The target was an apoptosis inducing membrane protein from Pseudomonadota.

Target sequence: MAKYITLDTANDGNVHINTDQILYAETASSTAGDIYLSNGTHKLTVTGTGLTSGFAENVNTALVTAAETSWTNAAVAVSKDGGLVFTSIAIGTV

Starting minibinder sequence: MSDDERLRKRLRRAVRVSKEMSDERLEAWARLVAEKNLRAFPGLSERYRVILADVMEGIANGRGDAVLKKYGAAHD

Modelled complex:
């Protein structure tokens, strides 16, 4: 059953990421957060502002919510609680 | 690199990430991460399957660093 999280970004629009491909997220700085992918070699780096106020918590909570949802094709919006702004997402290597 | 060594890196990071998490979701998150790592590493040794379970339980209880230290082989 495919489950997604959604990040609402200023430059890239709503970005949907299949939770099967995500291990977990980590806050890197106030302007950067990392979403580590299950393959262990790649990550998605989210550029934004205010990310130290809850990036890892908000993304990781969305992952738990998606896993707990029994609905087909569930898509869970990542909260911007804490004043987070998401600007763009780029793939990188770990 | 072996699945055991790849898991070791992920466990250290998971403990670090857990410190950014509120207590309310920590147990559920730890179980999810354990499941994801078991799926990702089908060649994982029995020793590291035990280590994974113990570290994730430690994370759920706020004791991730202590469990990592207990398994010194997870630190280089």
């Amino acid at each position: 059953m495919a489950k997604y999280i959604t990040l609402d970004t200023a430059n890239d629009g709503n970005v949907h990421i299949n939770t099967d491909q995500i291990l977990y997220a980590e806050t890197a700085s106030s302007t950067a957060g990392d979403i580590y992918l299950s393959n262990g070699t790649h990550k998605l780096t989210v550029t934004g502002t205010g990310l130290t106020s809850g990036f890892a918590e908000n993304v990781n909570t969305a992952l738990v919510t998606a896993a707990e949802t029994s609905w087909t094709n569930a898509a869970v919006a990542v909260s911007k609680d804490g004043g987070l702004v998401f600007t763009s997402i780029a793939i990188g290597t770990v | 690199m072996s699945d055991d060594e790849r898991l070791r890196k992920r466990l250290r990071r998971a403990v670090r990430v857990s410190k950014e998490m509120s207590d309310e979701r920590l147990e559920a998150w730890a179980r999810l991460v354990a499941e994801k790592n078991l799926r990702a590493f089908p060649g994982l040794s029995e020793r590291y399957r035990v280590i994974l379970a113990d570290v994730m339980e430690g994370i759920a209880n706020g004791r991730g660093d202590a469990v990592l230290k207990k398994y010194g082989a997870a630190h280089d």

Nothing here was measured; every structure and outcome is a computed prediction.

Round 1. Following R16Q, the binder was predicted to bind the target about as tightly as the starting design, which remained the parent sequence. In helix 1, R16 had formed a salt bridge with target E26, which Q16 only grazed. Binder R13 gained a salt bridge with E26 and a hydrogen bond to target Y36, which may have compensated.

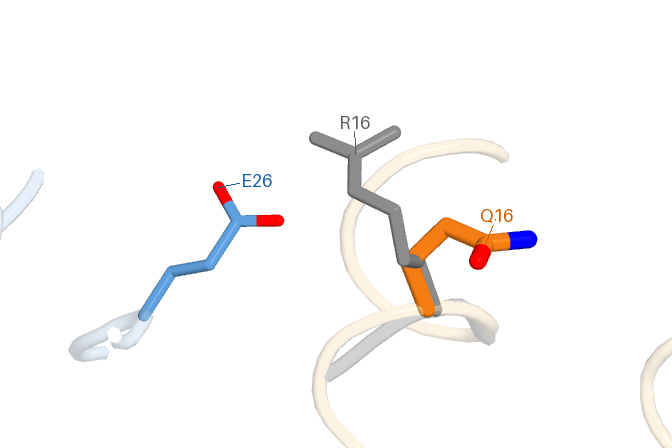
R16Q beside target E26, with the old side chain in gray, the new one in orange and target residues in blue. In every panel, a dashed line is a polar contact in that particular model; the text follows the consensus of the predictions, so the two can differ.

Round 2. Following R13F and N37K, predicted binding was far weaker, and the pair was dropped. R13 had rested against target Y24 and Y36, while N37 in helix 2 had brushed target L23. The variant could not be placed reliably, leaving no new contacts to interpret.

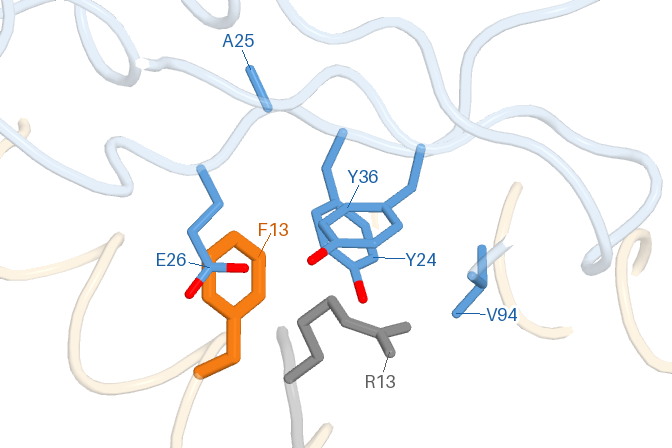
R13F with target Y24, E26 and Y36.

Round 3. The sequence containing R13E and A40G bound far more loosely in the prediction and was discarded. E13 lay against target Y24 and hydrogen-bonded to it, but lost the packing with target Y36. G40, like the alanine, only skimmed target S38. An acid near target E26 or a glycine loosening helix 2 could have contributed.

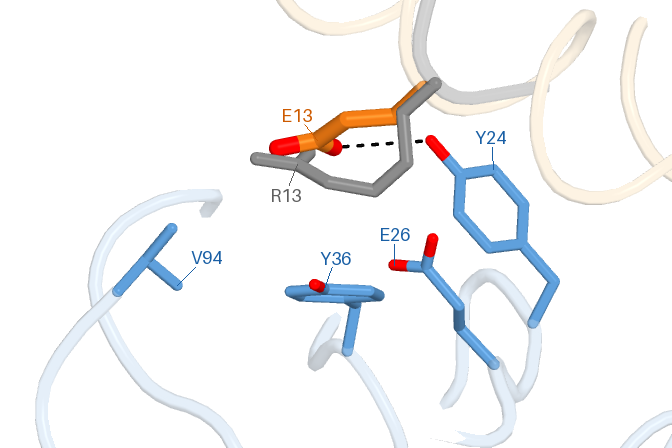
R13E among target Y24, E26 and Y36.

Round 4. Following R10V and V17G, both in helix 1, the binder was expected to bind far less tightly, and neither was kept. R10 had packed against target L23 and hydrogen-bonded to target Y24 and S38, while V17 had covered target Y24 and E26. No dependable pose emerged, perhaps because the smaller residues left this patch underfilled.

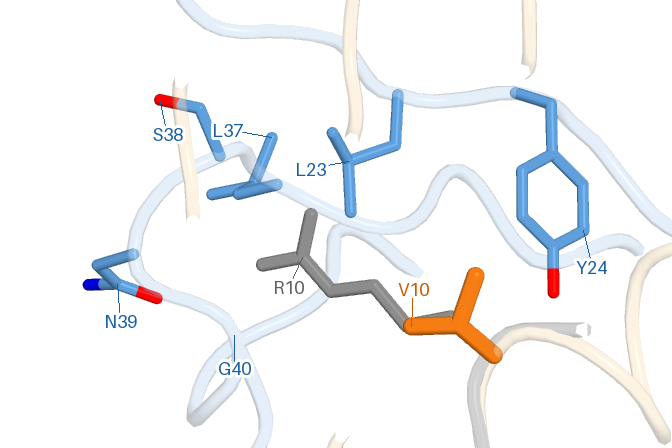
R10V with target L23, Y24 and S38.

Round 5. Following R13A and E20K, computed binding was far weaker, so the parent sequence stood. Alanine removed most of the side chain that had met target Y24 and Y36. Lysine reversed the charge of E20, which had hydrogen-bonded to target T27 from the end of helix 1. The pose was too uncertain to show which mattered.

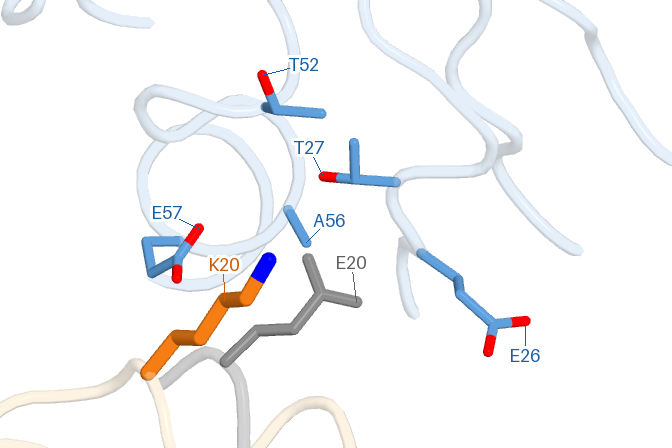
E20K near target E26, T27 and A56.

Round 6. The sequence containing A74D was predicted to bind more tightly and became the parent sequence. Neither residue at this loop position near the binder's C-terminus made a lasting contact with the target, so the contacts did not explain the gain.

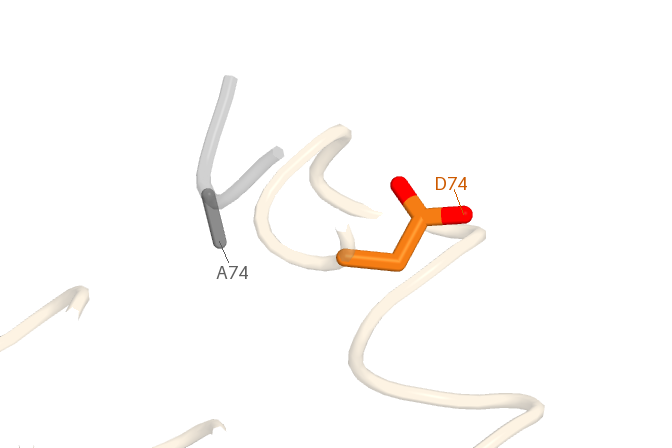
A74D, with the old binder overlaid on the new pose and no target residue close enough to draw.

Round 7. Following E20A and R25K, the binder was modelled as binding less tightly, and the pair was set aside. A20 gave up the hydrogen bonds to target T27, and binder S22 lost a hydrogen bond to target E57. In helix 2, K25 formed a salt bridge with target E68, which R25 had only grazed, but this apparently did not offset the losses.

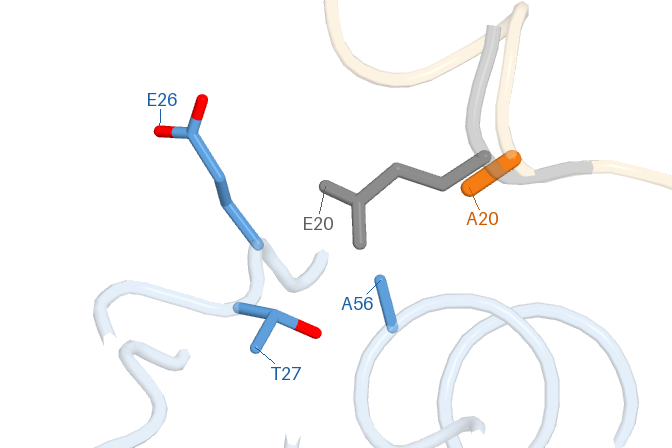
E20A beside target E26, T27 and A56.

Round 8. Following R13V and E20M, the binder bound far more weakly in the prediction and was not retained. V13 still met target Y24 and Y36. M20 lay against target E26, T27 and A56, but without glutamate's hydrogen bonds to T27. Nonpolar contact seemed a poor substitute for the charged side chain at one or both positions.

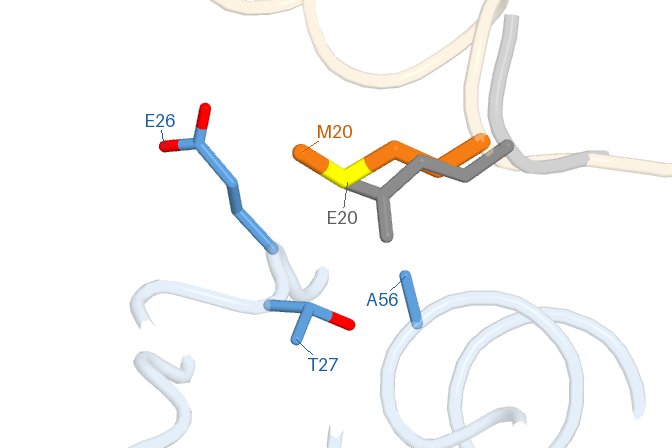
E20M with target E26, T27 and A56.

Round 9. The sequence containing W29Q and L32M, both in helix 2, was computed to bind far more loosely and was dropped. W29 had spanned target Y24, N60 and V64, whereas Q29 scarcely reached N60 and V64. M32 kept target L63 and V64 but lost A67, and binder R10 came off target L23. Removing the large indole from this largely hydrophobic surface was a plausible cause, though not an isolated one.

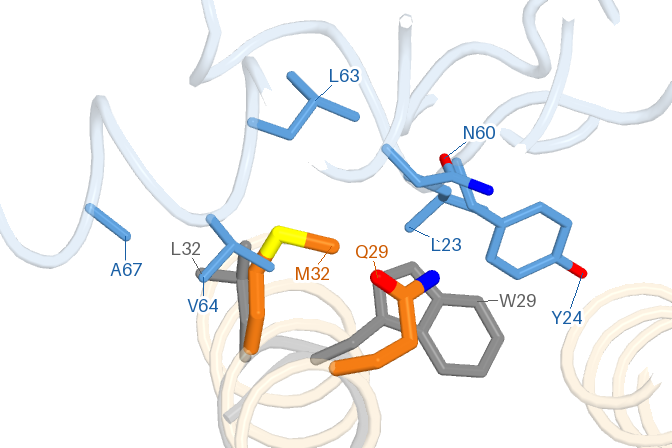
W29Q and L32M with target Y24, N60, L63, V64 and A67.

Round 10. Following E20H and W29D, the binder was predicted to bind far less tightly, leaving the parent sequence unchanged. No trustworthy pose was found. Aspartate put a small charged group where tryptophan had covered target Y24 and V64, and histidine may have disrupted the hydrogen bonding to target T27.

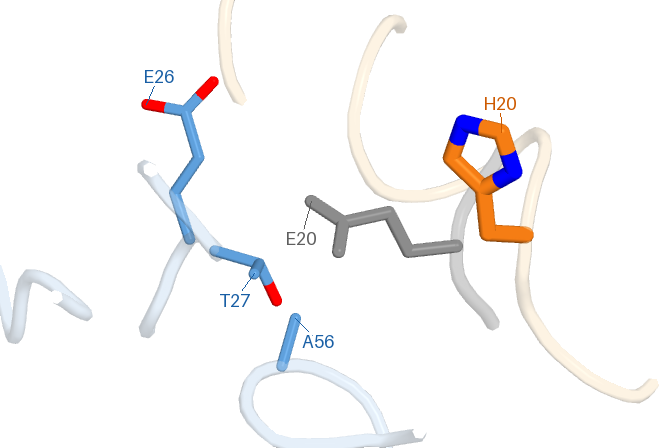
E20H overlaid on the parent's pose, near target E26, T27 and A56.

Round 11. Following L32M and K36L, modelled binding was far weaker, and both were discarded. From helix 2, K36 had hydrogen-bonded to the backbone of target T19 and I22 while lying along I22 and L23. Leucine, whose side chain cannot donate hydrogen bonds, kept only the L23 contact. M32 again lost target A67, so either mutation could have been costly.

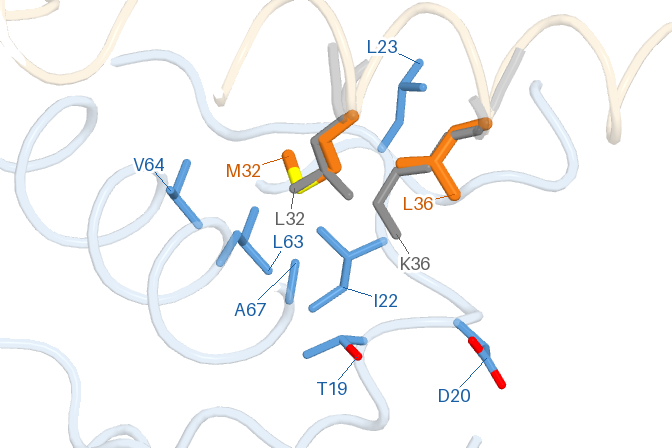
K36L and L32M with target T19, I22, L23, L63 and A67.

Round 12. The sequence containing R10L and R25E was expected to bind far more loosely and was not kept. Its placement on the target was unresolved. Leucine could not supply arginine's hydrogen bond to the backbone of target S38, and E25 may have been repelled by target E68.

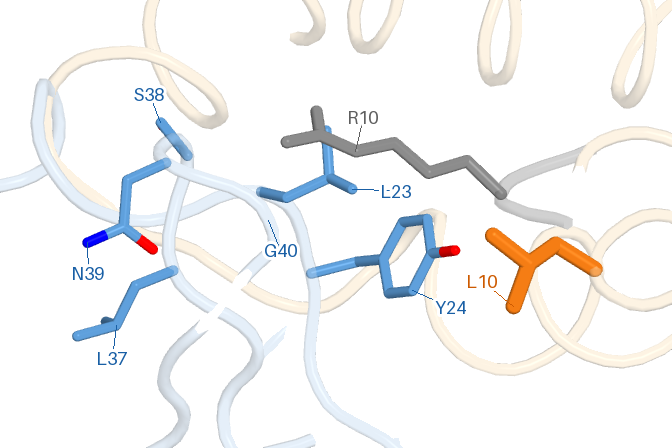
R10L overlaid on the parent's pose, near target L23, Y24 and S38.

Round 13. Following R10K and R25Q, the binder was computed to bind far less tightly, and the parent sequence stayed. K10 only brushed target Y24, losing arginine's packing and hydrogen bonds, while Q25 remained peripheral. Binder A40 settled against target S38, but binder A14 lost its packing with target Y24 and binder S22 its backbone hydrogen bond to target E57. Positive charge alone appeared insufficient at position 10.

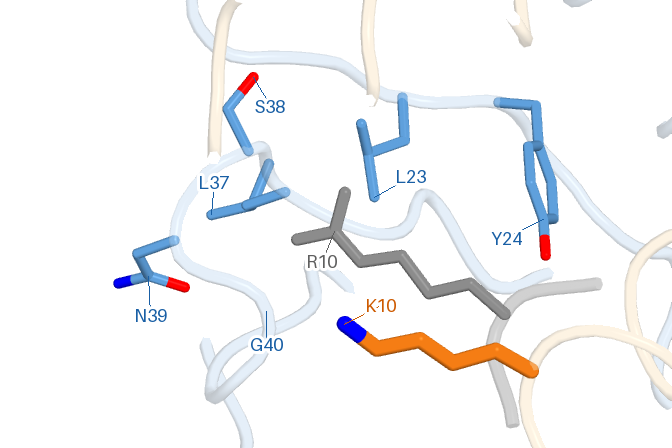
R10K with target L23, Y24 and S38.

Round 14. Following R10L and A28F, predicted binding was far weaker, and the pair was dropped. A28 in helix 2 had lightly touched target V64 and E68. With no reliable pose, crowding by phenylalanine could not be distinguished from the loss of R10's contacts.

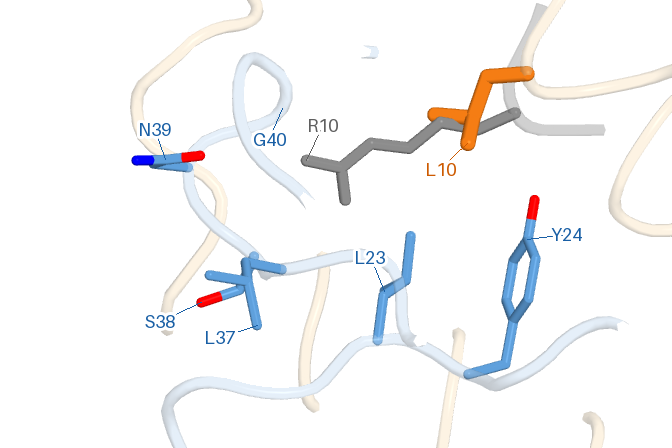
R10L beside target L23, Y24 and S38.

Round 15. The sequence containing V50E and G62R bound more tightly in the prediction and became the parent sequence. Position 50 in helix 3 and position 62 in a loop had no persistent target contact before or after. An effect on the binder's own fold was possible, but the contacts offered no explanation.

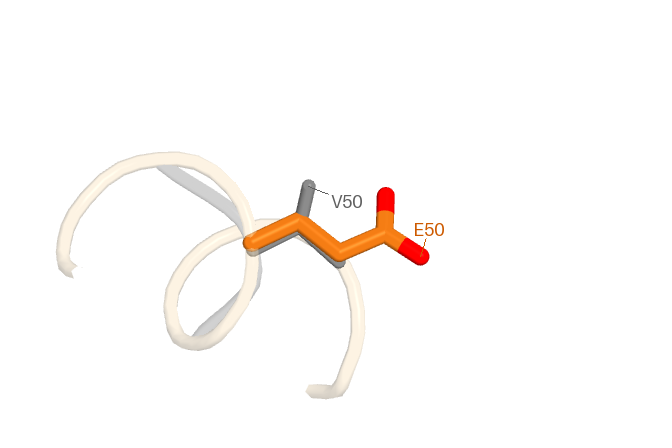
V50E, with no target residue near enough to draw.

Round 16. Following R10Y and N37L, the binder was predicted to bind more tightly, and both mutations entered the parent sequence. Y10 preserved the packing with target L23 and the backbone hydrogen bond to target Y24. It also packed against target Y24, Y36 and G40, and hydrogen-bonded to the backbone of G40 instead of S38. Binder L37 sat against target L23, which asparagine had hardly reached.

Elsewhere, binder R6 gained a hydrogen bond to the backbone of target N39, and target Y24 gained a backbone hydrogen bond from binder A14 and packing from binder V17. V17 lost target A25, and binder E20 lost its bond to the backbone of target T27. Fuller coverage of target L23 and Y24 probably helped, though neither mutation was tested alone.

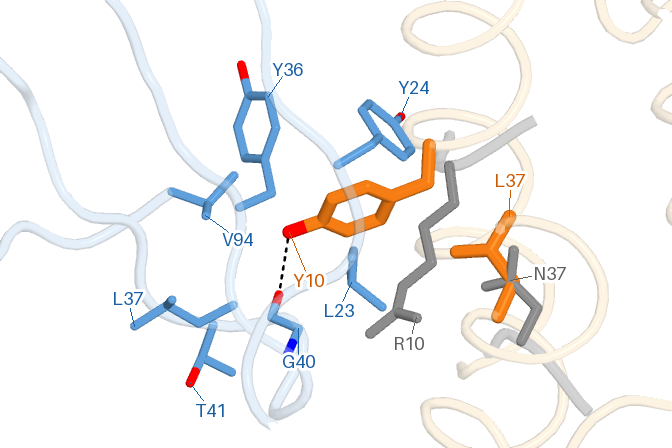
R10Y and N37L with target L23, Y24, Y36 and G40.

Round 17. Following R13E and M21Y, computed binding was far weaker, and neither was carried forward. In the loop after helix 1, Y21 kept methionine's contact with target N60, added E57 and T61, and hydrogen-bonded to T61. E13 hydrogen-bonded to target Y24, but lost target Y36 and brought a negative charge close to target E26. The new hydrogen bonds from binder R6 and A14 also disappeared. Together with round 3, this cast suspicion on R13E.

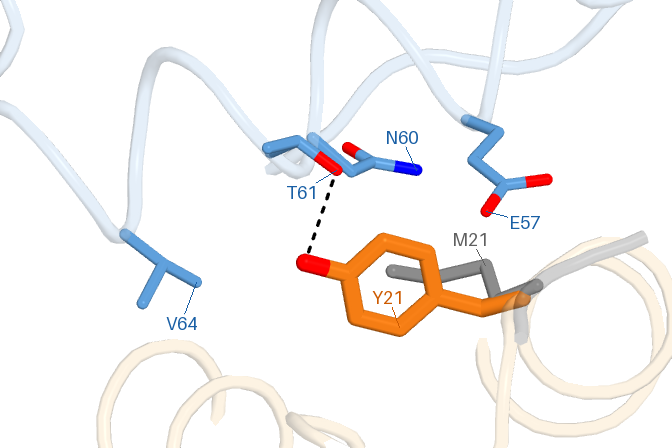
M21Y with target E57, N60 and T61.

Round 18. The sequence containing V17L and A40M was modelled as binding with roughly unchanged tightness and was not adopted. L17 added target A25 to valine's contacts, and M40 packed against target L23 and S38, which alanine had only skimmed. Binder R13 gained a salt bridge with target E26, and binder K36 reached target D20. However, binder Y10 lost its packing with target Y36 and G40, and binder R6 its bond to target N39, so the changes may have cancelled.

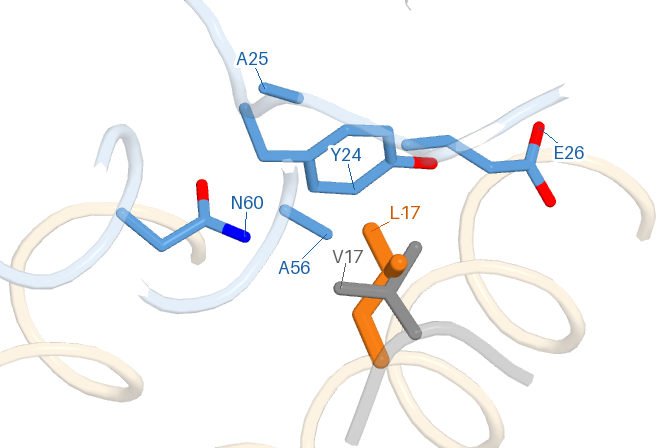
V17L with target Y24, A25 and E26.

Round 19. Following R6S and K36R, the binder was expected to bind about as tightly as the parent sequence, which was retained. In helix 1, S6 gave up arginine's hydrogen bonds to the backbone of target N39 and G40, suggesting that they were dispensable. R36 lost lysine's packing but still hydrogen-bonded to the backbone of target T19 and I22, as leucine had not.

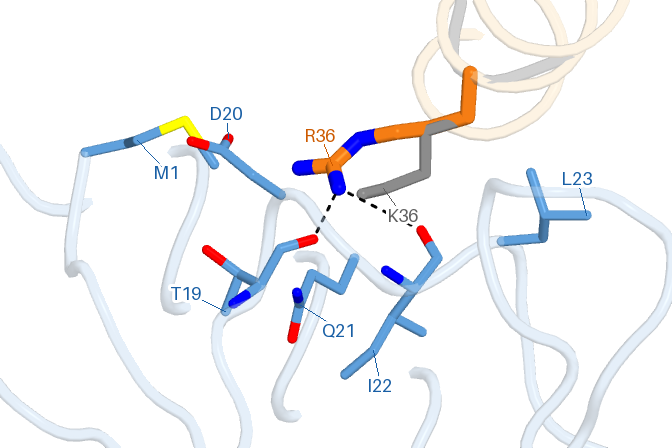
K36R with target T19, I22 and L23.

The best design came from round 16 and carried R10Y, N37L, V50E, G62R and A74D. It was predicted to bind far better than the start, with a confidently modelled interface.

Final sequence: MSDDERLRKYLRRAVRVSKEMSDERLEAWARLVAEKLLRAFPGLSERYREILADVMEGIANRRGDAVLKKYGADHD

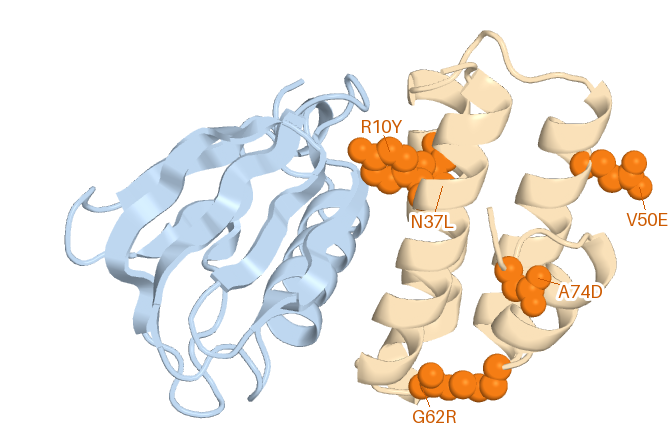
The final complex, with the target in pale blue, the binder in pale orange and the side chains that differ from the start as orange spheres.

The predictions favored a binder that surrounded target L23 and Y24 with helices 1 and 2. This meant tyrosine at binder position 10, able both to pack and to hydrogen-bond, arginine at 13, and nonpolar side chains at 14, 17, 33 and 37. Against the target helix bearing N60, L63, V64 and A67, they favored a large aromatic at 29 and leucine at 32. Polar contacts lined the edges: binder E20 with target T27, binder S22 with target E57, binder R25 with target T65 and E68, and lysine or arginine at 36 with the backbone of target T19 and I22. Positions 6 and 16 tolerated smaller polar residues, and some gains arose away from the interface.

The predictions disfavored variants with valine, leucine or lysine at 10, any tested replacement of R13 or E20, glycine at 17, a smaller polar residue at 29, methionine at 32 or leucine at 36. Each of these came with a second mutation, so their individual costs remained inferences.